Nanobody design against ExsA

The target is the exoenzyme S synthesis regulatory protein ExsA from Methylobrevis pamukkalensis, possibly a single domain of it. The site is mostly helical, with some adjoining loop residues.

Target sequence: MDRLLEFVEAHLEDDLSVEDLAKALDLSRFHFSRIFRTTTSQSPYQFLLERRIRRSTDLLRSSTLSIAEIATKCGFRSVPQFEEAFRRGIGVRPIRYRADLE

Starting nanobody (VHH): QVQLQESGGGLVQAGGSLRVSCAASGRHVSRYSIAWFRQAPGKEREFLAAMNEFDTTLYGDSVRGRFTISRDYAKNSVDLQLDGLRPEDTAVYYCAAKSGLFLTSDSSEYAYWGQGTQVTVSS

A model of the two together, with the target as the first chain:
Amino acid sequence: MDRLLEFVEAHLEDDLSVEDLAKALDLSRFHFSRIFRTTTSQSPYQFLLERRIRRSTDLLRSSTLSIAEIATKCGFRSVPQFEEAFRRGIGVRPIRYRADLE
Amino acid sequence: QVQLQESGGGLVQAGGSLRVSCAASGRHVSRYSIAWFRQAPGKEREFLAAMNEFDTTLYGDSVRGRFTISRDYAKNSVDLQLDGLRPEDTAVYYCAAKSGLFLTSDSSEYAYWGQGTQVTVSS
């Protein structure tokens, strides 16, 4: 179990899909997602999204990178997508989150 | 792996207020989202409010404006302040936990549950 999670986590930072991760483990997307949910209580998609959001909070705190640069470095395909996911998880927009750290 | 303990229930007169508290302990408990639900006899479990580790909140429609979820850092608990109580608020109040940041009113997404605390509102 821990080795499956470590494998997935090591590849969540890459520009790989959930389907790509499943193929790397020689599993169908359906079987991978089911096993992953049983192990973690989350879908692979939600787990990936959460990990990317958490990394973005670290970058917002520790750097002067723009919102667009952070979205890219965290694996988001667009700034609007990043901002919506960030708002859902953190409760405010990324720019507001950074301002509130001050 | 997460253990939840509710407290603060009791008997209160209509129009009154009560605070219920949820203490959570266990491995990586700080990363869990905490929600409050209630269930009256013969009714389905009803979502009240939830809070994640970043203090993002979600409120159920029926209690918006009357109940407030908050974190009490001194007690290390997630509390639900119950204001303007009515007899129809009489129920067992449960806290529940799920992993992850994303809040939901869907009780099936919450893996851990407390034993509940009774709130009774007299007319």

Numbering runs sequentially along each chain rather than by an antibody scheme. All structures and binding outcomes here are computed, and none has been measured.

At the start, the binder's CDR2 meets target residues 89–91 through N52, F54 and T56, while CDR3 residues L101 and F102 lie against the region around target E50 and G89. Binder E53 and E109 form salt bridges with target R54 and R37, respectively. Each variant is made from, and compared with, the best design so far, called the reference. All changes are in the binder.

1. Would you expect R31K/F54M/T56A/S99N to destabilise the complex? Yes, it is predicted to be much less stable. In the reference, binder F54 rests on target I90, and T56 hydrogen-bonds to the backbone of target G89, I90 and G91. Alanine lacks threonine's hydroxyl, while lysine keeps a positive charge at 31, near target R51 and R54. The variant cannot be placed reliably, so no single change can be blamed.

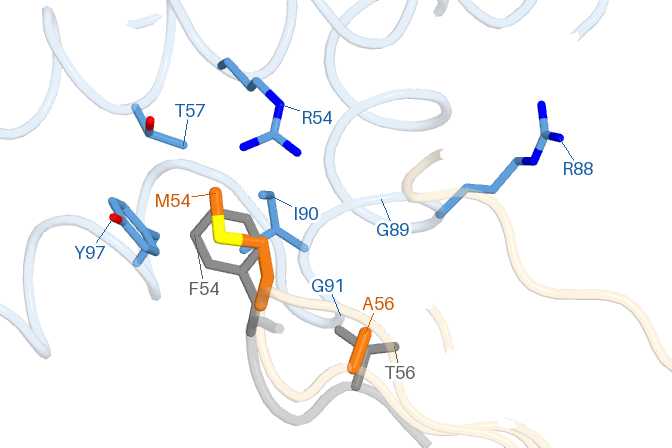
T56A and F54M near target G89, I90 and G91, with old side chains gray, new ones orange and target residues blue. Here and below, any dashes link polar atoms that lie close in one sampled model; some don't hold up in repeat predictions, and the text doesn't count them.

2. Consider E53W/S99N. Does it raise, lower or preserve binding? It lowers predicted binding sharply, leaving no dependable model of the complex. Tryptophan cannot keep binder E53's salt bridge with target R54 and is far bulkier. Binder S99 only grazes target residues 40–42, but its replacement may also contribute.

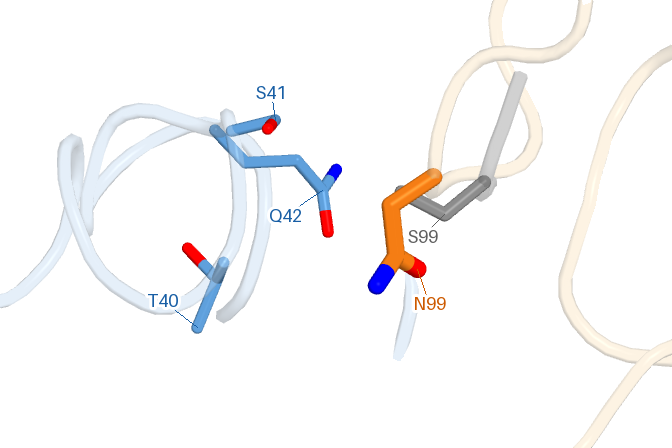
S99N beside target T40, S41 and Q42.

3. Does T56S/S99Y/L101G/F102A improve complementarity with the target? No, predicted binding worsens greatly, and the binder's position becomes uncertain. Binder L101 lies against target E50, R54 and G89, and F102 against L49, E50, R88 and G89. Glycine and alanine remove most of that nonpolar surface, a plausible cost, though the other changes cloud the attribution.

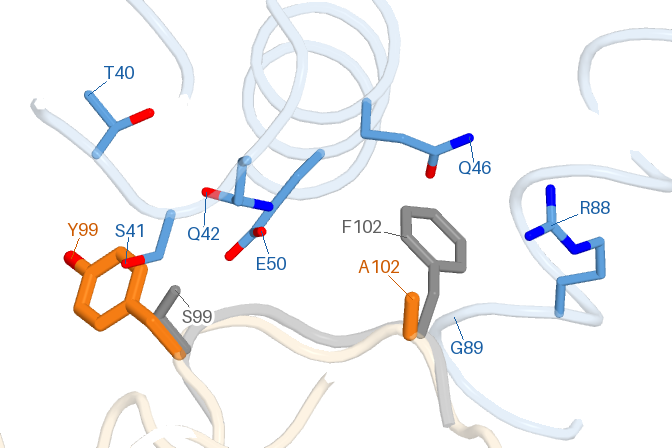
F102A and S99Y laid onto the reference pose, near target Q42, E50 and R88.

4. What is the expected effect of G100L/F102Y on binding? It is expected to diminish binding severely. Binder G100 sits just within reach of target Q42 and E50, where leucine would put a greasy group among polar ones. Tyrosine adds a hydroxyl to a ring already in contact with the target. Without a trustworthy structure, either explanation is conjecture.

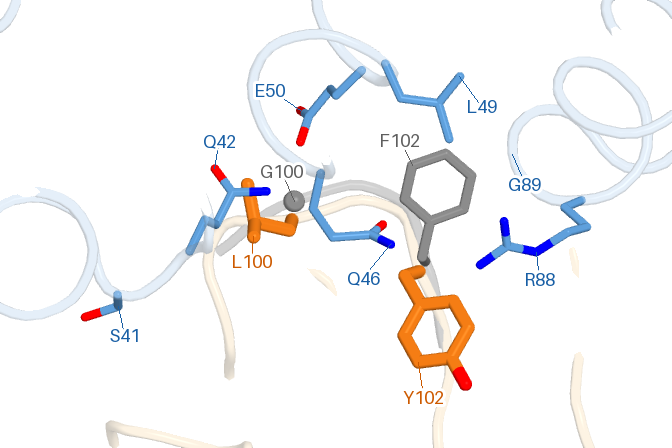
F102Y and G100L laid onto the reference pose, near target Q42, L49 and E50.

5. Does R31G/F54L/T56S/F102H give the target a stronger partner than the reference? No, a much weaker one is predicted, with no settled binding mode. Glycine removes binder R31's positive charge from beside target R51 and R54. Any relief may be outweighed by trimming the CDR2 side chains or by setting a more polar ring against target L49.

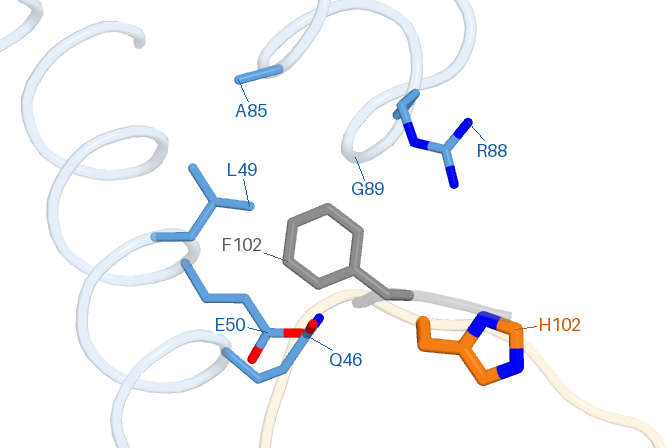
F102H among target L49, E50, R88 and G89.

6. Evaluate the effect of R31S/L101P/F102W/E109D on affinity. Predicted affinity falls steeply, and no convincing arrangement emerges. Proline constrains the CDR3 backbone where leucine meets target E50 and R54, and tryptophan needs more room than phenylalanine. Aspartate keeps the charge of binder E109 but has less reach toward target R37. Any of these could matter.

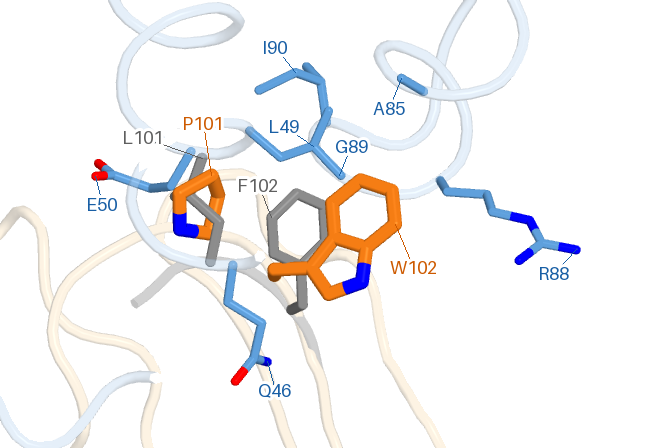
F102W and L101P near target L49, E50 and G89.

7. Is N52F/T56R/G100V/F102Y likely to destabilise the complex? Yes, the prediction is a large loss of stability. Binder N52 and T56 both hydrogen-bond to the backbone around target G89. Phenylalanine has no side-chain donor, and a long arginine may fit poorly so close to the target's main chain. The new contacts are too uncertain to separate these effects from those in CDR3.

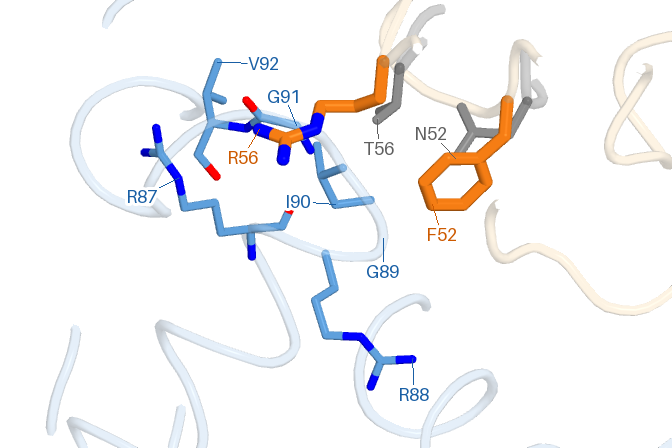
T56R and N52F laid onto the reference pose, beside target residues 87–92.

8. Consider R31L/E53G. Does binding rise, fall or hold? It is predicted to fall a long way, with the docking left unresolved. The pair removes both a likely repulsion, from binder R31, and an attraction, from E53, near target R54. The lost salt bridge or a looser CDR2 may outweigh the relief, but neither change is tested alone.

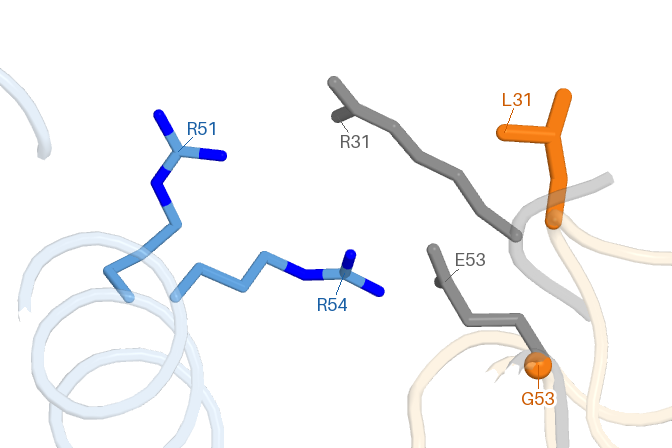
R31L and E53G laid onto the reference pose, near target R51 and R54.

9. Does S99G/G100R make a better fit to the target? No, modelled binding is far worse. Both original binder residues make only glancing contact, around target Q42. Arginine might seem a natural partner for target E50, but it is large and target R54 is also nearby. No credible structure shows what it actually does.

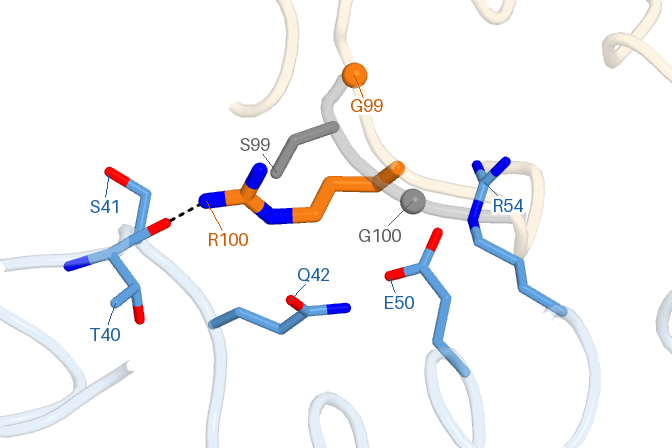
G100R and S99G near target Q42, E50 and R54.

10. What should T56V/G100N do to binding? It is expected to enhance binding. Where glycine hardly reached the target, binder N100 hydrogen-bonds to target Q42, E50 and the backbone of Q46, and nestles against Q46 and E50. Valine gives up threonine's hydrogen bonds but lies against target I90. A compact amide plausibly suits the polar patch, although the two changes share the credit. This variant becomes the reference.

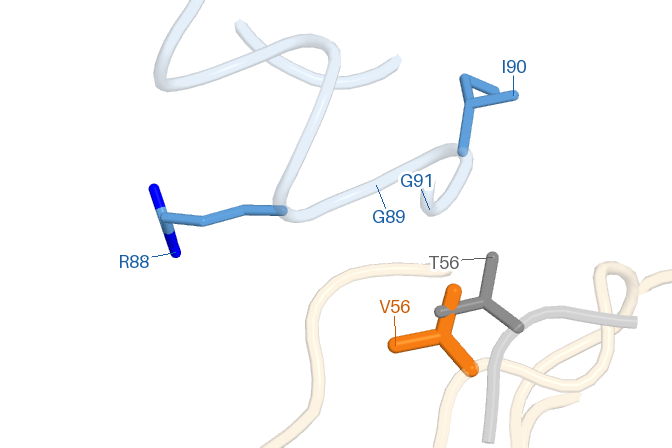
T56V beside target R88, G89, I90 and G91.

11. Would S99Y/N100I/L101G/F102M make a stronger partner for the target? No, the computed partner is far weaker and has no well-defined placement. Isoleucine cannot make binder N100's side-chain hydrogen bonds, and glycine strips away L101's packing. Binder S99, which now hydrogen-bonds to target Q42, and the F102 ring are replaced too, so the whole stretch is altered at once.

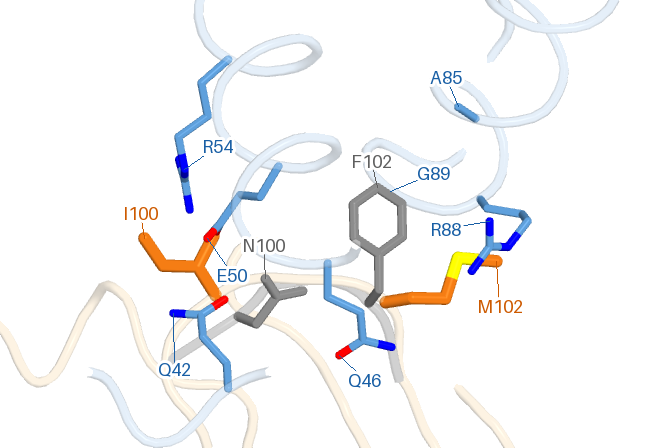
F102M and N100I laid onto the reference pose, near target Q46, E50 and R88.

12. Evaluate how S99I/F102I affects affinity. Predicted affinity decreases greatly. Binder I99 rests against target Q42 but loses serine's hydrogen bond to it. Binder I102 keeps contact with target R88 while giving up phenylalanine's contacts with L49, E50 and G89. In this setting, the smaller, branched side chain seems to leave that surface poorly covered.

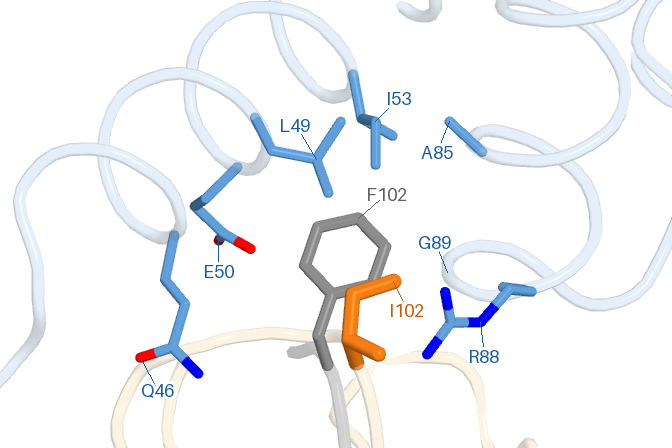
F102I near target L49, E50, R88 and G89.

13. Would you expect S99I/L101F/F102I/S108D to destabilise the complex? No, it is likely stabilised, and this variant becomes the reference. Binder F101 keeps leucine's contacts and extends to target I53, while I102 now lies against target L49, E50 and I53. Binder I99 touches only lightly. The backbones of binder D108 and L103 gain hydrogen bonds to target R37 and the R88 backbone, respectively, and E109 gains one to S43. These gains apparently outweigh losing binder E53's salt bridge, F54's packing and N100's bond to target E50. Since only L101F/S108D distinguishes this variant from the previous one, that pair makes the difference, perhaps by reseating CDR3.

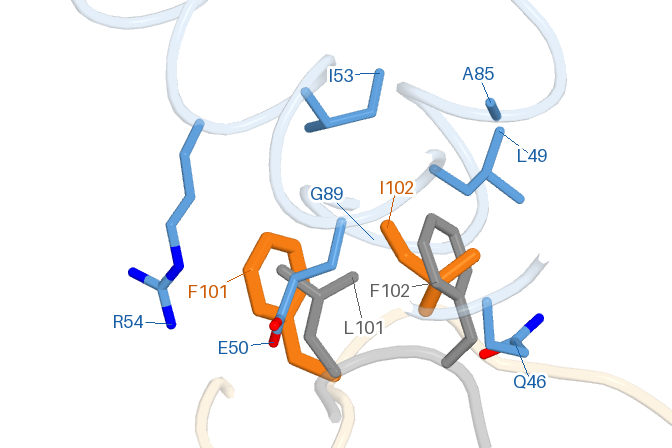
F102I and L101F near target L49, E50, I53 and R54.

14. Consider K98Q. Does it raise, lower or preserve binding? It raises predicted binding, and the change is carried forward. Lysine and glutamine both hydrogen-bond to target Q46, so the visible gains lie elsewhere. The backbones of binder I99 and I102 now bond to target Q42 and Q46, respectively, and binder Y112 bonds to target S41. The shorter, neutral side chain may let the loop settle more closely.

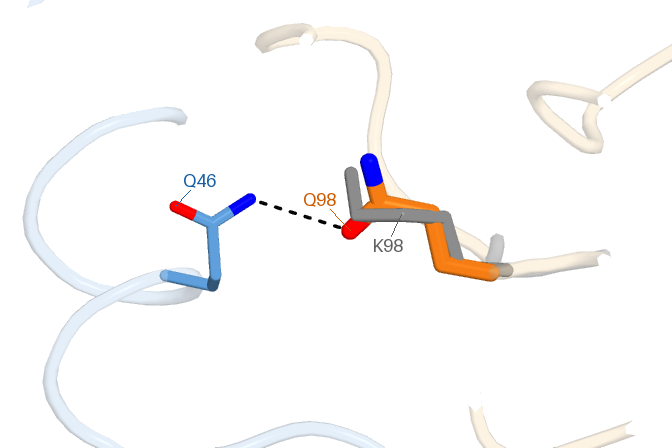
K98Q beside target Q46.

15. Does N52F/E109M improve complementarity at the interface? No, binding is predicted to worsen drastically, with no firm placement of the binder. Binder E109 forms a salt bridge with target R37 and hydrogen-bonds to S43, while N52 bonds to the target G89 backbone. Nonpolar replacements probably release both ends of the interface, though their separate costs are unknown.

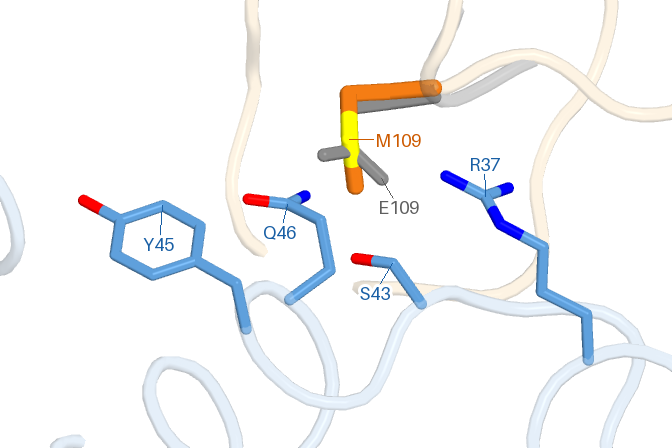
E109M laid onto the reference pose, near target R37, S43 and Q46.

16. What is the expected effect of I102S? It is expected to diminish binding heavily, and the complex can no longer be modelled with assurance. Binder I102 covers target L49, E50 and I53. Serine could still offer the backbone hydrogen bond to target Q46, so this lone change suggests that the nonpolar side chain itself is needed.

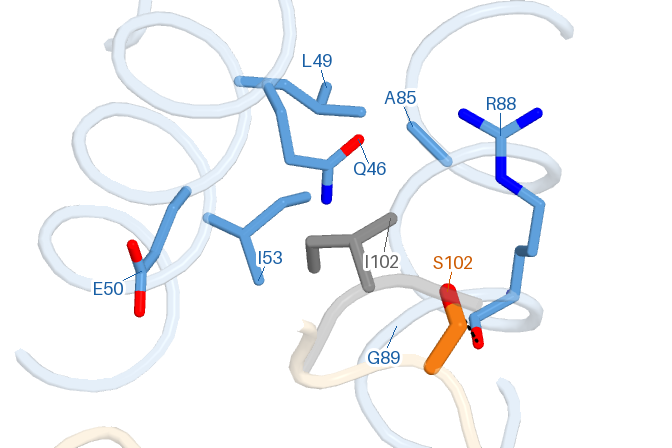
I102S near target Q46, L49, E50 and I53.

17. Does I102W/E109H offer the target a stronger partner? No, a far weaker one is predicted. Binder W102 spreads over target Q46, L49, E50, R88 and G89 but leaves I53, while H109 loses the salt bridge to target R37. The binder shifts, regaining the contacts of its E53 and F54 but losing the hydrogen bonds of Q98 and I99. Broader contact at one position evidently need not improve the whole fit.

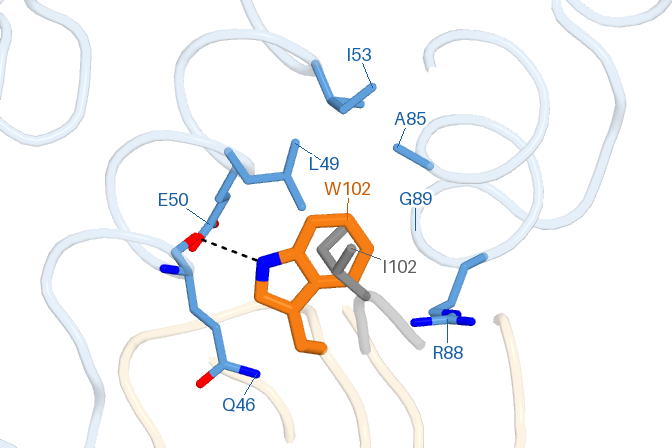
I102W near target L49, I53, R88 and G89.

18. Evaluate the effect of F54Y on affinity. The prediction shows no discernible effect, and the reference is kept. Binder F54 now only skims target G89, and tyrosine merely adds a light touch on target R54. Binder F101 picks up contact with target I90 without evident benefit. The added hydroxyl probably matters little at the interface's edge.

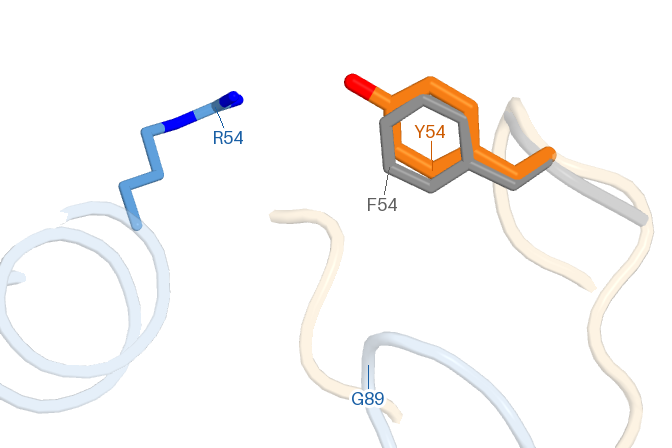
F54Y near target R54 and G89.

19. Would N100I/F101N/L103F/Y112R destabilise the complex? Yes, it is likely to be far less stable, and its geometry is uncertain. The first two changes put a nonpolar group by target Q42 and Q46 and a small polar one by I53, plausibly mismatching both patches. Binder L103's packing on target R88 and Y112's bond to S41 are also at risk, so the cause cannot be narrowed down.

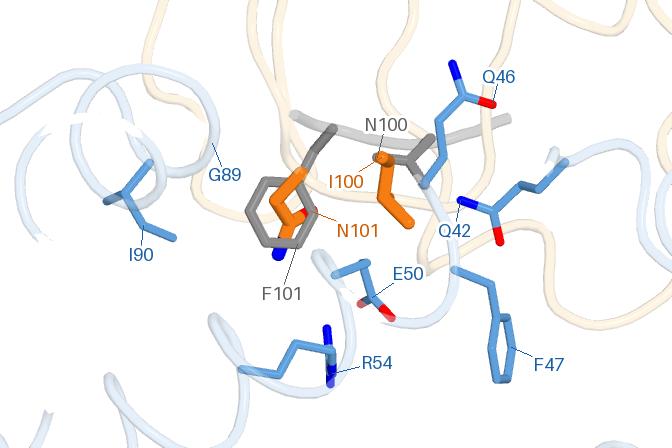
F101N and N100I near target Q42, Q46, E50 and R54.

The best design is variant 14, carrying T56V/K98Q/S99I/G100N/L101F/F102I/S108D. It is predicted to bind far better than the start, with a confidently modelled interface.

Final sequence: QVQLQESGGGLVQAGGSLRVSCAASGRHVSRYSIAWFRQAPGKEREFLAAMNEFDVTLYGDSVRGRFTISRDYAKNSVDLQLDGLRPEDTAVYYCAAQINFILTSDSDEYAYWGQGTQVTVSS

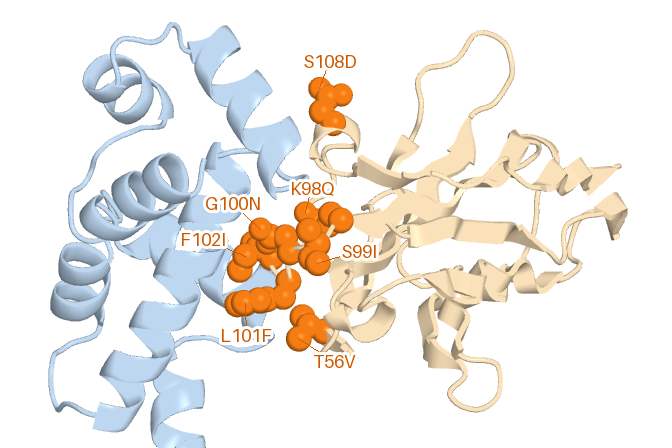
The whole final complex, with the target pale blue, the binder pale orange and side chains that differ from the start as orange spheres.

For this target, the predictions favor an interface carried mainly by CDR3, with polar and nonpolar side chains matched to neighbouring patches. Neutral amides at binder positions 98 and 100 suit target Q42 and Q46. Phenylalanine at 101 and isoleucine at 102 together cover the helix around target L49, E50, I53 and R54, with binder L103 against target R88. Binder E109 supplies an acid for target R37, and Y112 a hydrogen bond to S41. In CDR2, the predictions favor keeping N52 by the target G89 backbone and a compact valine at 56 against I90 and G91, while position 54 accepts phenylalanine or tyrosine.

The clearest thing to avoid is a small polar residue at binder position 102, and isoleucine there is favored only in the company of L101F/S108D. Variants with nonpolar residues or arginine at 100, small residues at 101, or replacements for N52 or E109 also fare badly in the predictions, though always alongside other changes, which makes those warnings less certain.